# Designing an antibody against ferrous iron transport protein A

The binder covers a surface of ferrous iron transport protein A, from a Clostridiales bacterium, where strands lie beside helices and arginines border hydrophobic side chains. Structures and effects on binding alike are computed predictions, not measurements.

Target sequence: MTLYDAPVGGCYRVVAIYSKPSLKLRLSALGLTKGAQVTVLSRGRSAVVFRVRGARYAAAKGAASCVILSQTRR

Starting antibody Fv: VH: QVQLVQSGSELKKPGASVKVSCKASGYTFTGHFMNWVRQAPGQGLEWMGWIDTGTGKPTYAQGFTGRFVFSLDTSVSTAYLQISSLKAEDTAVYYCAREYYDTSPSEMAPLLLDVWGQGTTVTVSS VL: DIQMTQSPSTLSASVGDRVTITCRASQSVNSYLAWYQQKPGKAPKLLIYKASTLQSGVPSRFSGSGSGTEFTLTISSLQPDDFATYYCQQNLPEPYTFGQGTKLEIK

Predicted starting complex, target first:
Amino acid sequence: MTLYDAPVGGCYRVVAIYSKPSLKLRLSALGLTKGAQVTVLSRGRSAVVFRVRGARYAAAKGAASCVILSQTRR
Amino acid sequence: QVQLVQSGSELKKPGASVKVSCKASGYTFTGHFMNWVRQAPGQGLEWMGWIDTGTGKPTYAQGFTGRFVFSLDTSVSTAYLQISSLKAEDTAVYYCAREYYDTSPSEMAPLLLDVWGQGTTVTVSS
Amino acid sequence: DIQMTQSPSTLSASVGDRVTITCRASQSVNSYLAWYQQKPGKAPKLLIYKASTLQSGVPSRFSGSGSGTEFTLTISSLQPDDFATYYCQQNLPEPYTFGQGTKLEIK
């Protein structure tokens, strides 16, 4: 599942990022790197609000769809 | 026309409690988180934290984890700030501010405070 | 916490002047800086976000620049409506922090 598709309220871990190098670099600068923990806070039609490393951001649907997440254990 | 309308000024004694309301209109209340900001007399702005308007879960800045409580009534599109055990140092104007983002110029955006309530003056004196 | 420092604290200027206000962060905030205008007795109003993007409805005489730790707000031709206090705010990490403000007064 992706950062855009993940259920709101869950805590997840980044598995991979499949994007152009320039976008991957910008996502990495925010802390979206393999193994990072991410909380999904809300999802709109064009963006998702999330938390990583104590900061909150909005990612456009296209960028959020490039970030592959796995569920944390229950 | 997005609007945040806050409750009127309050005059309180030390030890009392106050509950400030912030009524939203012109947008889907649960679609935008709500932040609270304090401004003491003659001072700058101090961010207090935010509340998730979808779940009601608050997040407080470090200095606001005790006597300050954020809450909601989504049936009337209203956010609340409650301050208990009031102290003279709580004298300030309290603002609610809607959280917003714009990802159109880039793929990533910060969270912004785009619309503010008019402010509620809370005065605490003996 | 990231400390935000504005200069000058007070600025006197005439209608038509070009005015510049500086904001410095204690650590890099990349471009995650906003500018607000506050008139006496009123709430702050968002002017600029992401350092240089104008909020909808804000006159084009307002502009912002900078990245990292140093930022400026510029008013290219000061109007009577622009007398207010201006605040910068970083919104990269929580807690979000504001500069102490710059009061812009008419000469």
């Amino acid at each position: 599942m992706t950062l855009y598709d993940a259920p709101v309220g869950g805590c997840y871990r980044v598995v991979a990022i499949y994007s152009k190098p320039s976008l991957k670099l910008r996502l990495s600068a925010l802390g979206l790197t393999k193994g990072a923990q991410v909380t999904v806070l809300s999802r709109g039609r064009s963006a998702v609000v999330f938390r990583v490393r104590g900061a909150r951001y909005a990612a456009a649907k296209g960028a959020a769809s490039c970030v592959i997440l796995s569920q944390t254990r229950r | 026309q997005v609007q945040l309308v806050q409750s009127g000024s309050e005059l309180k004694k030390p030890g009392a409690s106050v509950k400030v309301s912030c009524k939203a209109s012109g947008y889907t209340f649960t679609g935008h988180f709500m932040n609270w900001v304090r401004q003491a007399p003659g001072q700058g702005l101090e961010w207090m934290g935010w509340i998730d308007t979808g779940t009601g879960k608050p997040t407080y800045a470090q200095g606001f984890t005790g006597r300050f409580v954020f809450s909601l009534d989504t049936s009337v599109s209203t956010a609340y700030l409650q301050i208990s055990s009031l102290k003279a140092e709580d004298t300030a104007v309290y603002y609610c501010a809607r959280e917003y983002y714009d990802t159109s110029p880039s793929e990533m955006a910060p969270l912004l405070l785009d619309v503010w309530g008019q402010g509620t003056t809370v005065t605490v004196s003996s | 916490d990231i400390q935000m420092t504005q200069s000058p604290s007070t600025l006197s200027a005439s209608v038509g002047d070009r005015v510049t206000i500086t904001c410095r962060a204690s650590q890099s905030v990349n471009s995650y800086l906003a500018w607000y205008q506050q008139k006496p007795g009123k709430a702050p109003k968002l002017l600029i976000y992401k350092a240089s993007t104008l909020q909808s409805g804000v006159p084009s005489r307002f502009s912002g620049s900078g990245s990292g730790t140093e930022f400026t707000l510029t008013i290219s031709s000061l109007q009577p409506d622009d007398f207010a206090t201006y605040y910068c705010q970083q919104n990269l990490p929580e807690p979000y922090t504001f500069g102490q403000g710059t009061k812009l007064e008419i000469k």

Numbering is sequential along each chain. Binder residues are marked VH or VL, and unmarked residues belong to the target.

## The heavy-chain loop along the strands

Q: Step 1 introduces VH Y101->T, VH L111->V and VL P93->F. Which way does affinity shift?

A: Sharply downward, by prediction. VH Y101 originally rests on A47, V49 and A58, and VH L111 on V49, R56 and Y57, while VL P93 grazes A55. The smaller VH side chains may cover the strands poorly, but the variant cannot be placed reliably. The starting design stays.

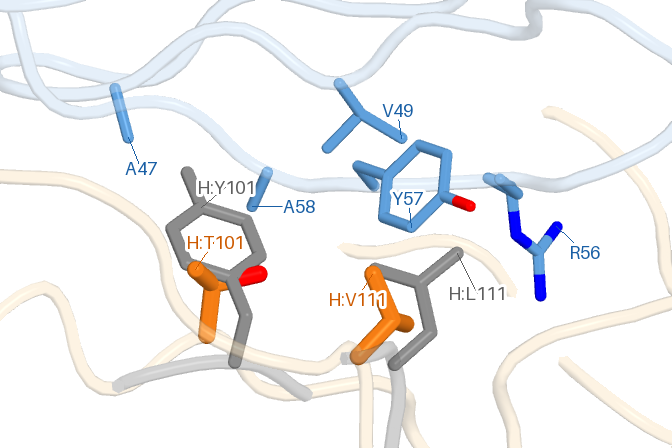
VH L111->V and VH Y101->T beside A47, V49, R56, Y57 and A58, with old side chains gray, new ones orange and target residues blue. The close-ups each come from a single predicted structure, whose polar contacts are dashed; a bond that most other predictions lack is treated as absent in the text.

Q: Do VH T59->Q, VH T103->R, VH L111->W and VL E94->A make a stronger binder?

A: No, it is predicted to be far weaker, with no dependable binding position. Alanine cannot keep VL E94's salt bridges to R51 and R56, and arginine may crowd VH T103's place against A58 and A60. Neither effect is isolated.

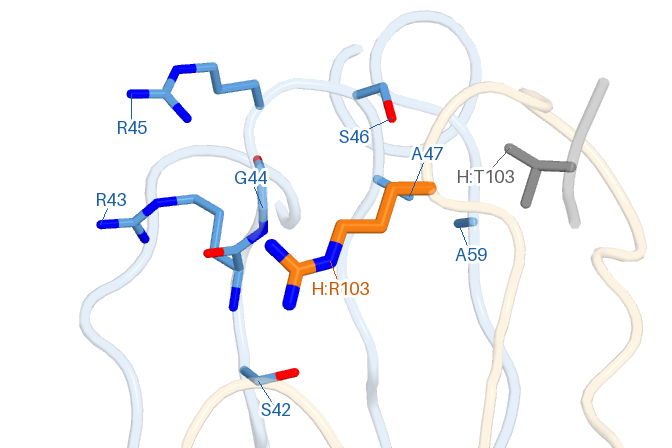
VH T103->R near R45, S46, A47 and A59, with the variant laid onto the earlier pose.

Q: Assess whether VH T103->L, VH E107->G, VH M108->I and VL Y32->V damage binding.

A: They don't; predicted binding improves. VH L103 adds A59 to its contacts with A58 and A60, plausibly because leucine suits these nonpolar alanines. VH G107 gives up packing against L23 and A63 but keeps the backbone hydrogen bond to A60. VH I108 still covers L27 and L30, while VL V32 loses L30 and Y57.

Elsewhere, VH S106 meets R26, VH P110 meets Y57 and VL Y96 hydrogen-bonds to R56. All four substitutions carry forward.

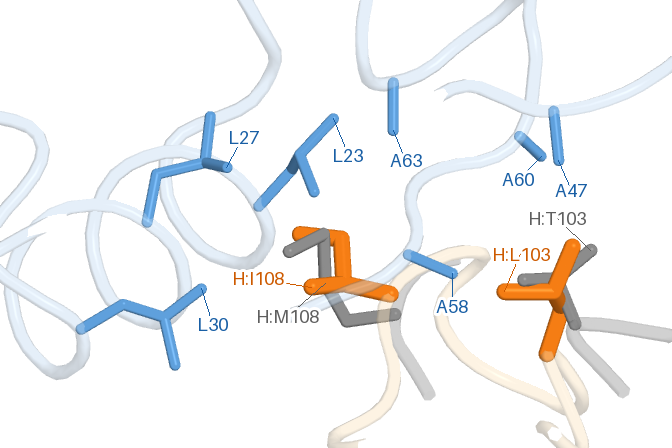
VH M108->I and VH T103->L among L27, L30, A58, A60 and A63.

## The surrounding loops

Q: Predict how VH D52->N, VL L92->K and VL P93->L shift affinity.

A: Upward; computed affinity rises. VH D52 only brushes L41, whereas asparagine, whose amide can donate a hydrogen bond, bonds to its backbone. VL L93 settles against G54, which proline merely skims, although VL K92 loosens contact with A55 and Y57. VH F33 and VH Y101 also gain V49, and VH W50 gains L41. The substitutions share the credit, and this becomes the best design so far.

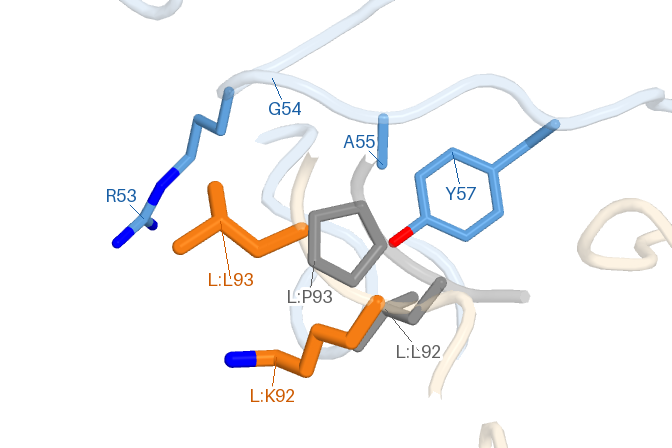
VL L92->K and VL P93->L beside R53, G54, A55 and Y57.

Q: Is the variant with VH N52->D, VH L103->T, VL K92->Q and VL Y96->W stronger than the best design so far?

A: No, it is modelled as weaker. The hydrogen bonds from VH N52 and VL Y96 to the backbones of L41 and R56 disappear, and VH T103 loses A60. Any of these losses could contribute. The step 4 design stays.

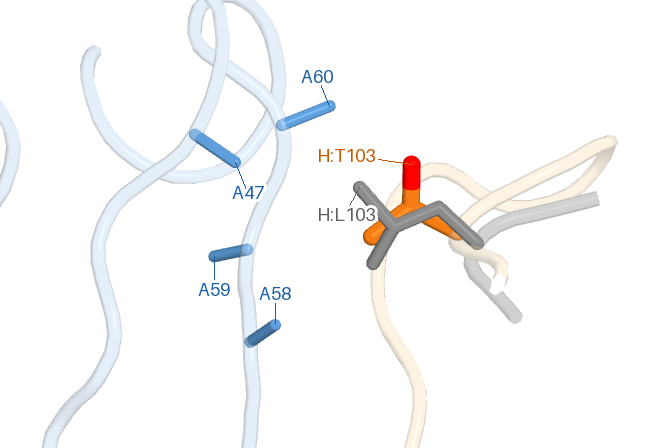
VH L103->T against A47, A58, A59 and A60.

Q: Do VH G31->D, VH G54->D and VH S106->F damage binding?

A: They do; predicted binding suffers. VH F106 lies against G62 instead of R26. The aspartates add charge with little to pair with: VH D31 has no lasting contact, and VH D54 only grazes S42.

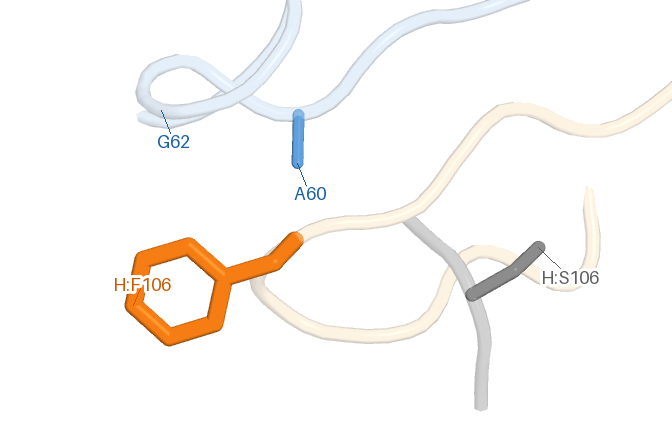
VH S106->F near A60 and G62, with the old binder laid onto the new pose.

## Where strands and helices meet

Q: Which way do VH Y101->V, VH G107->M, VH L111->D and VL K92->F move affinity?

A: Downward; a large drop is expected. Beforehand, VH Y101 covers V49, Y57 and A58, VH G107 bonds to A60, and VH L111 leans on R56. Lost hydrophobic packing may matter, but the variant's placement is too uncertain to tell.

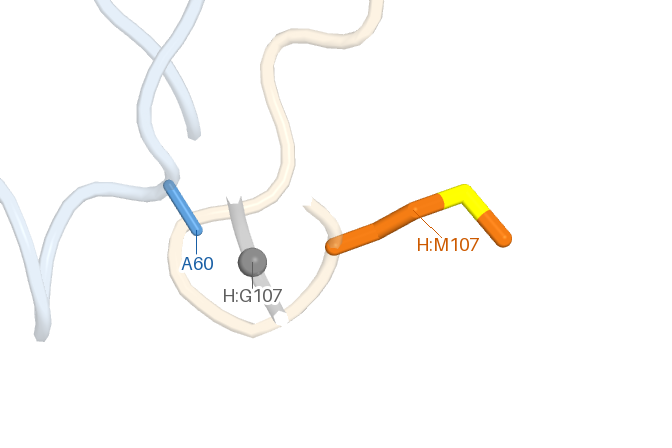
VH G107->M beside A60, with the variant laid onto the earlier pose.

Q: Is binding stronger with VH F33->D, VH L103->I and VL K92->N?

A: No, it is computed to be much weaker. VH D33 forms a salt bridge with R56, VL N92 hydrogen-bonds to Y57, and VH I103 keeps leucine's partners. The new polar contacts apparently fail to replace the VH F33 ring, which spans L41, S42, V49 and R56.

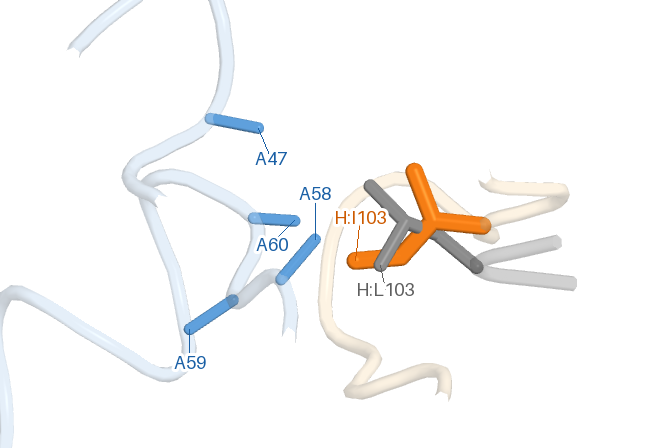
VH L103->I against A47, A58, A59 and A60.

Q: Assess whether VH N52->D, VH S106->D, VH I108->S and VH L111->R harm binding.

A: They do; predicted binding suffers badly, and no trustworthy complex emerges. Serine is probably too small and polar to replace VH I108 against L27 and L30, while VH R111 would bring positive charge near R56.

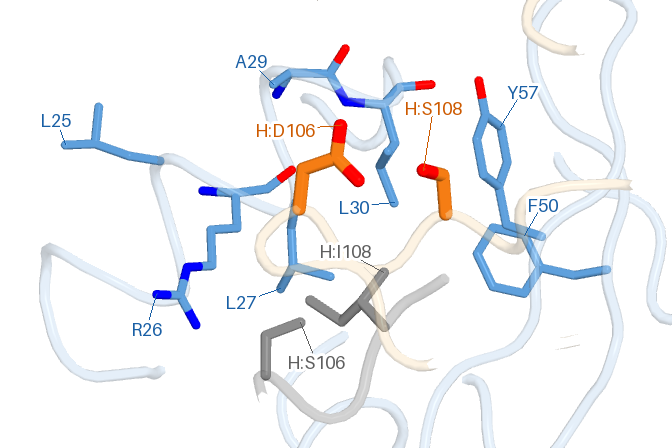
VH I108->S and VH S106->D near R26, L27 and L30, with the variant laid onto the earlier pose.

## The strand face around R56 and A58

Q: Predict the direction of affinity with VH Y101->L, VL N30->Q and VL Y96->W.

A: Downward; modelled affinity drops. VH L101 keeps A58 but loses V49 and Y57, and VL W96 touches R56 without tyrosine's hydrogen bond. A new bond from VL Q30 to the A29 backbone seems not to compensate.

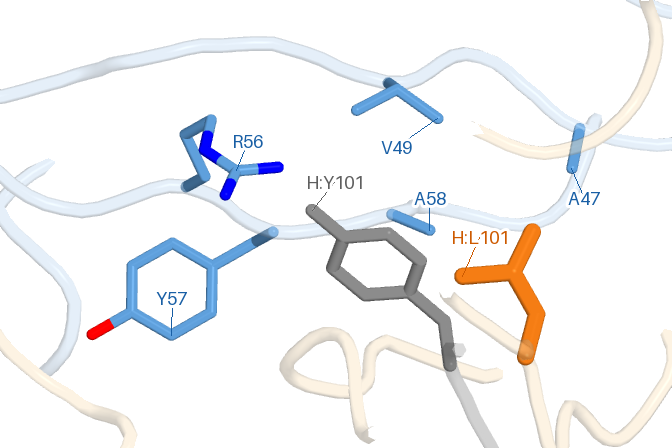
VH Y101->L beside A47, V49, R56, Y57 and A58.

Q: Is the variant with VH A109->F, VL L93->M and VL Y96->F a stronger binder?

A: No, it is expected to be far weaker. VH F109 keeps the backbone bond to A58 and VL M93 keeps G54, but VL F96 lacks the hydroxyl that bonds to R56. VH L103 also trades A59 and A60 for A47, perhaps because the added bulk shifts its loop.

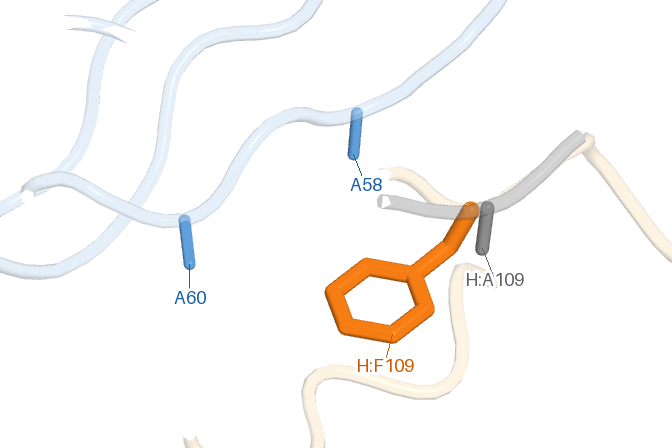
VH A109->F near A58 and A60.

Q: Do VH F33->Y, VH L103->Y and VL L93->P damage binding?

A: They do, severely, in the prediction. VH Y33 keeps only R56 among the old ring's partners, VL P93 loosens from G54, and VH Y101 loses V49. VH Y103 gains A47 and a hydrogen bond to S46 but leaves A58 and A59. Lost packing plausibly outweighs the new bond.

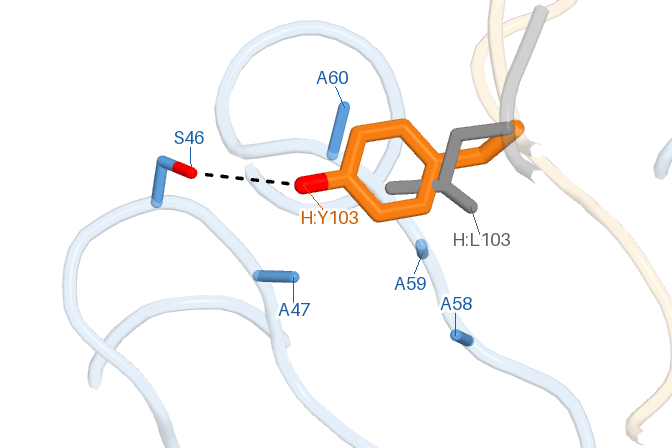
VH L103->Y among S46, A47, A58, A59 and A60.

Q: Which way does affinity move with VH F33->N, VH S106->K, VL L93->F and VL Y96->P?

A: Downward; predicted affinity falls steeply. VH N33 exchanges broad ring packing for a hydrogen bond to S42, and VL P96 loses the bond to R56. VH K106 and VL F93 only skim their former partners, R26 and G54.

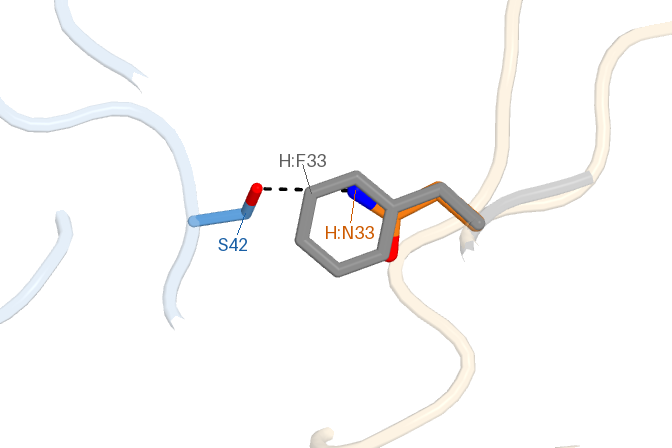
VH F33->N beside S42, with the old binder laid onto the new pose.

Q: Do VH L103->W, VH I108->V and VL L93->S give a stronger binder?

A: No, a weaker one is predicted. VH W103 reaches S46 and A47 but leaves A59. The shorter VH V108 swaps L27 for A59, and VL S93 scarcely meets G54, suggesting that side-chain reach matters at these two sites.

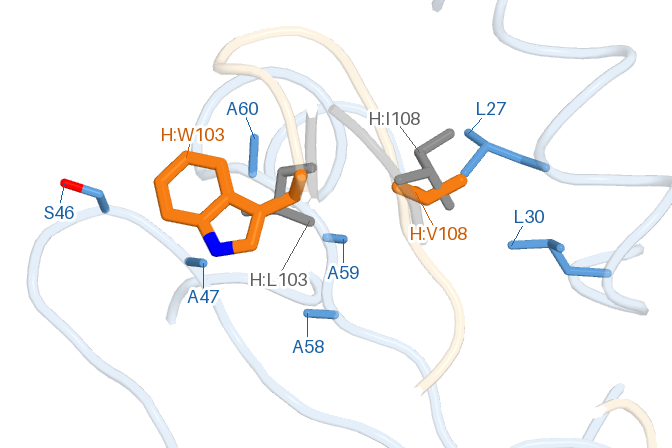
VH I108->V and VH L103->W near L27, L30, S46, A47 and A58 to A60.

Q: Assess whether VH F33->H, VH Y101->N and VH L103->P damage binding.

A: They do; computed binding suffers greatly. VH H33 bonds to S42 and retains V49 but loses L41 and R56, while VH N101 makes only glancing contacts. VH P103 still covers A58 to A60, so reduced aromatic packing is a plausible cause, though proline may also constrain the loop.

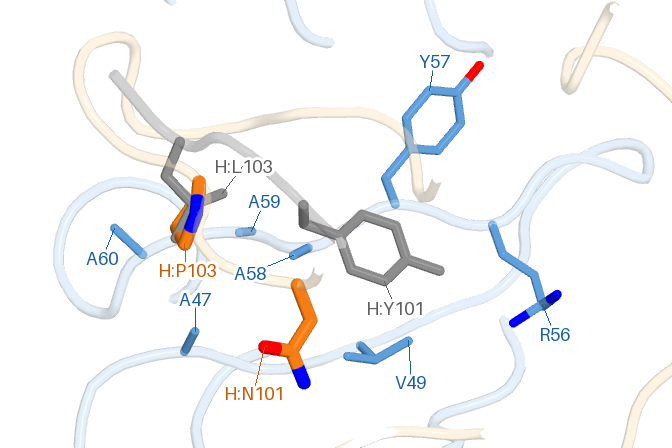
VH L103->P and VH Y101->N beside A47, V49 and R56 to A60.

## The whole interface

The best design overall comes from step 4 and is predicted to bind far better than the start. It carries VH D52->N, VH T103->L, VH E107->G, VH M108->I, VL Y32->V, VL L92->K and VL P93->L.

Final sequence: VH: QVQLVQSGSELKKPGASVKVSCKASGYTFTGHFMNWVRQAPGQGLEWMGWINTGTGKPTYAQGFTGRFVFSLDTSVSTAYLQISSLKAEDTAVYYCAREYYDLSPSGIAPLLLDVWGQGTTVTVSS VL: DIQMTQSPSTLSASVGDRVTITCRASQSVNSVLAWYQQKPGKAPKLLIYKASTLQSGVPSRFSGSGSGTEFTLTISSLQPDDFATYYCQQNKLEPYTFGQGTKLEIK

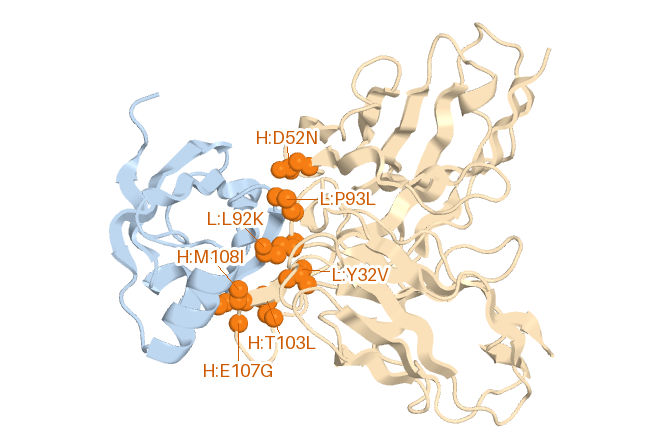
The final complex, with the target pale blue, the binder pale orange and side chains that differ from the start as orange spheres.

The predictions favor hydrophobic cover of the right size: VH F33, VH W50 and VH Y101 over the strands, VH L103 along A58 to A60, VH I108 against helical L27 and L30, VH L111 on R56 and VL L93 on G54.

They also favor hydrogen bonds to the target's backbone, from VH N52 to L41, VH G107 to A60, VH A109 to A58 and VL Y96 to R56. Acidic VH E99 and VL E94 pair with R56, and VL E94 also with R51.

Because substitutions come in groups, lessons about single positions remain inferences. Still, every variant replacing VH L111 loses a reliable placement, every one replacing VH F33 fares far worse, and all those replacing VH Y101 or VL Y96 fall behind. The predictions favor keeping these side chains and avoiding trades of broad nonpolar packing for an isolated hydrogen bond or salt bridge.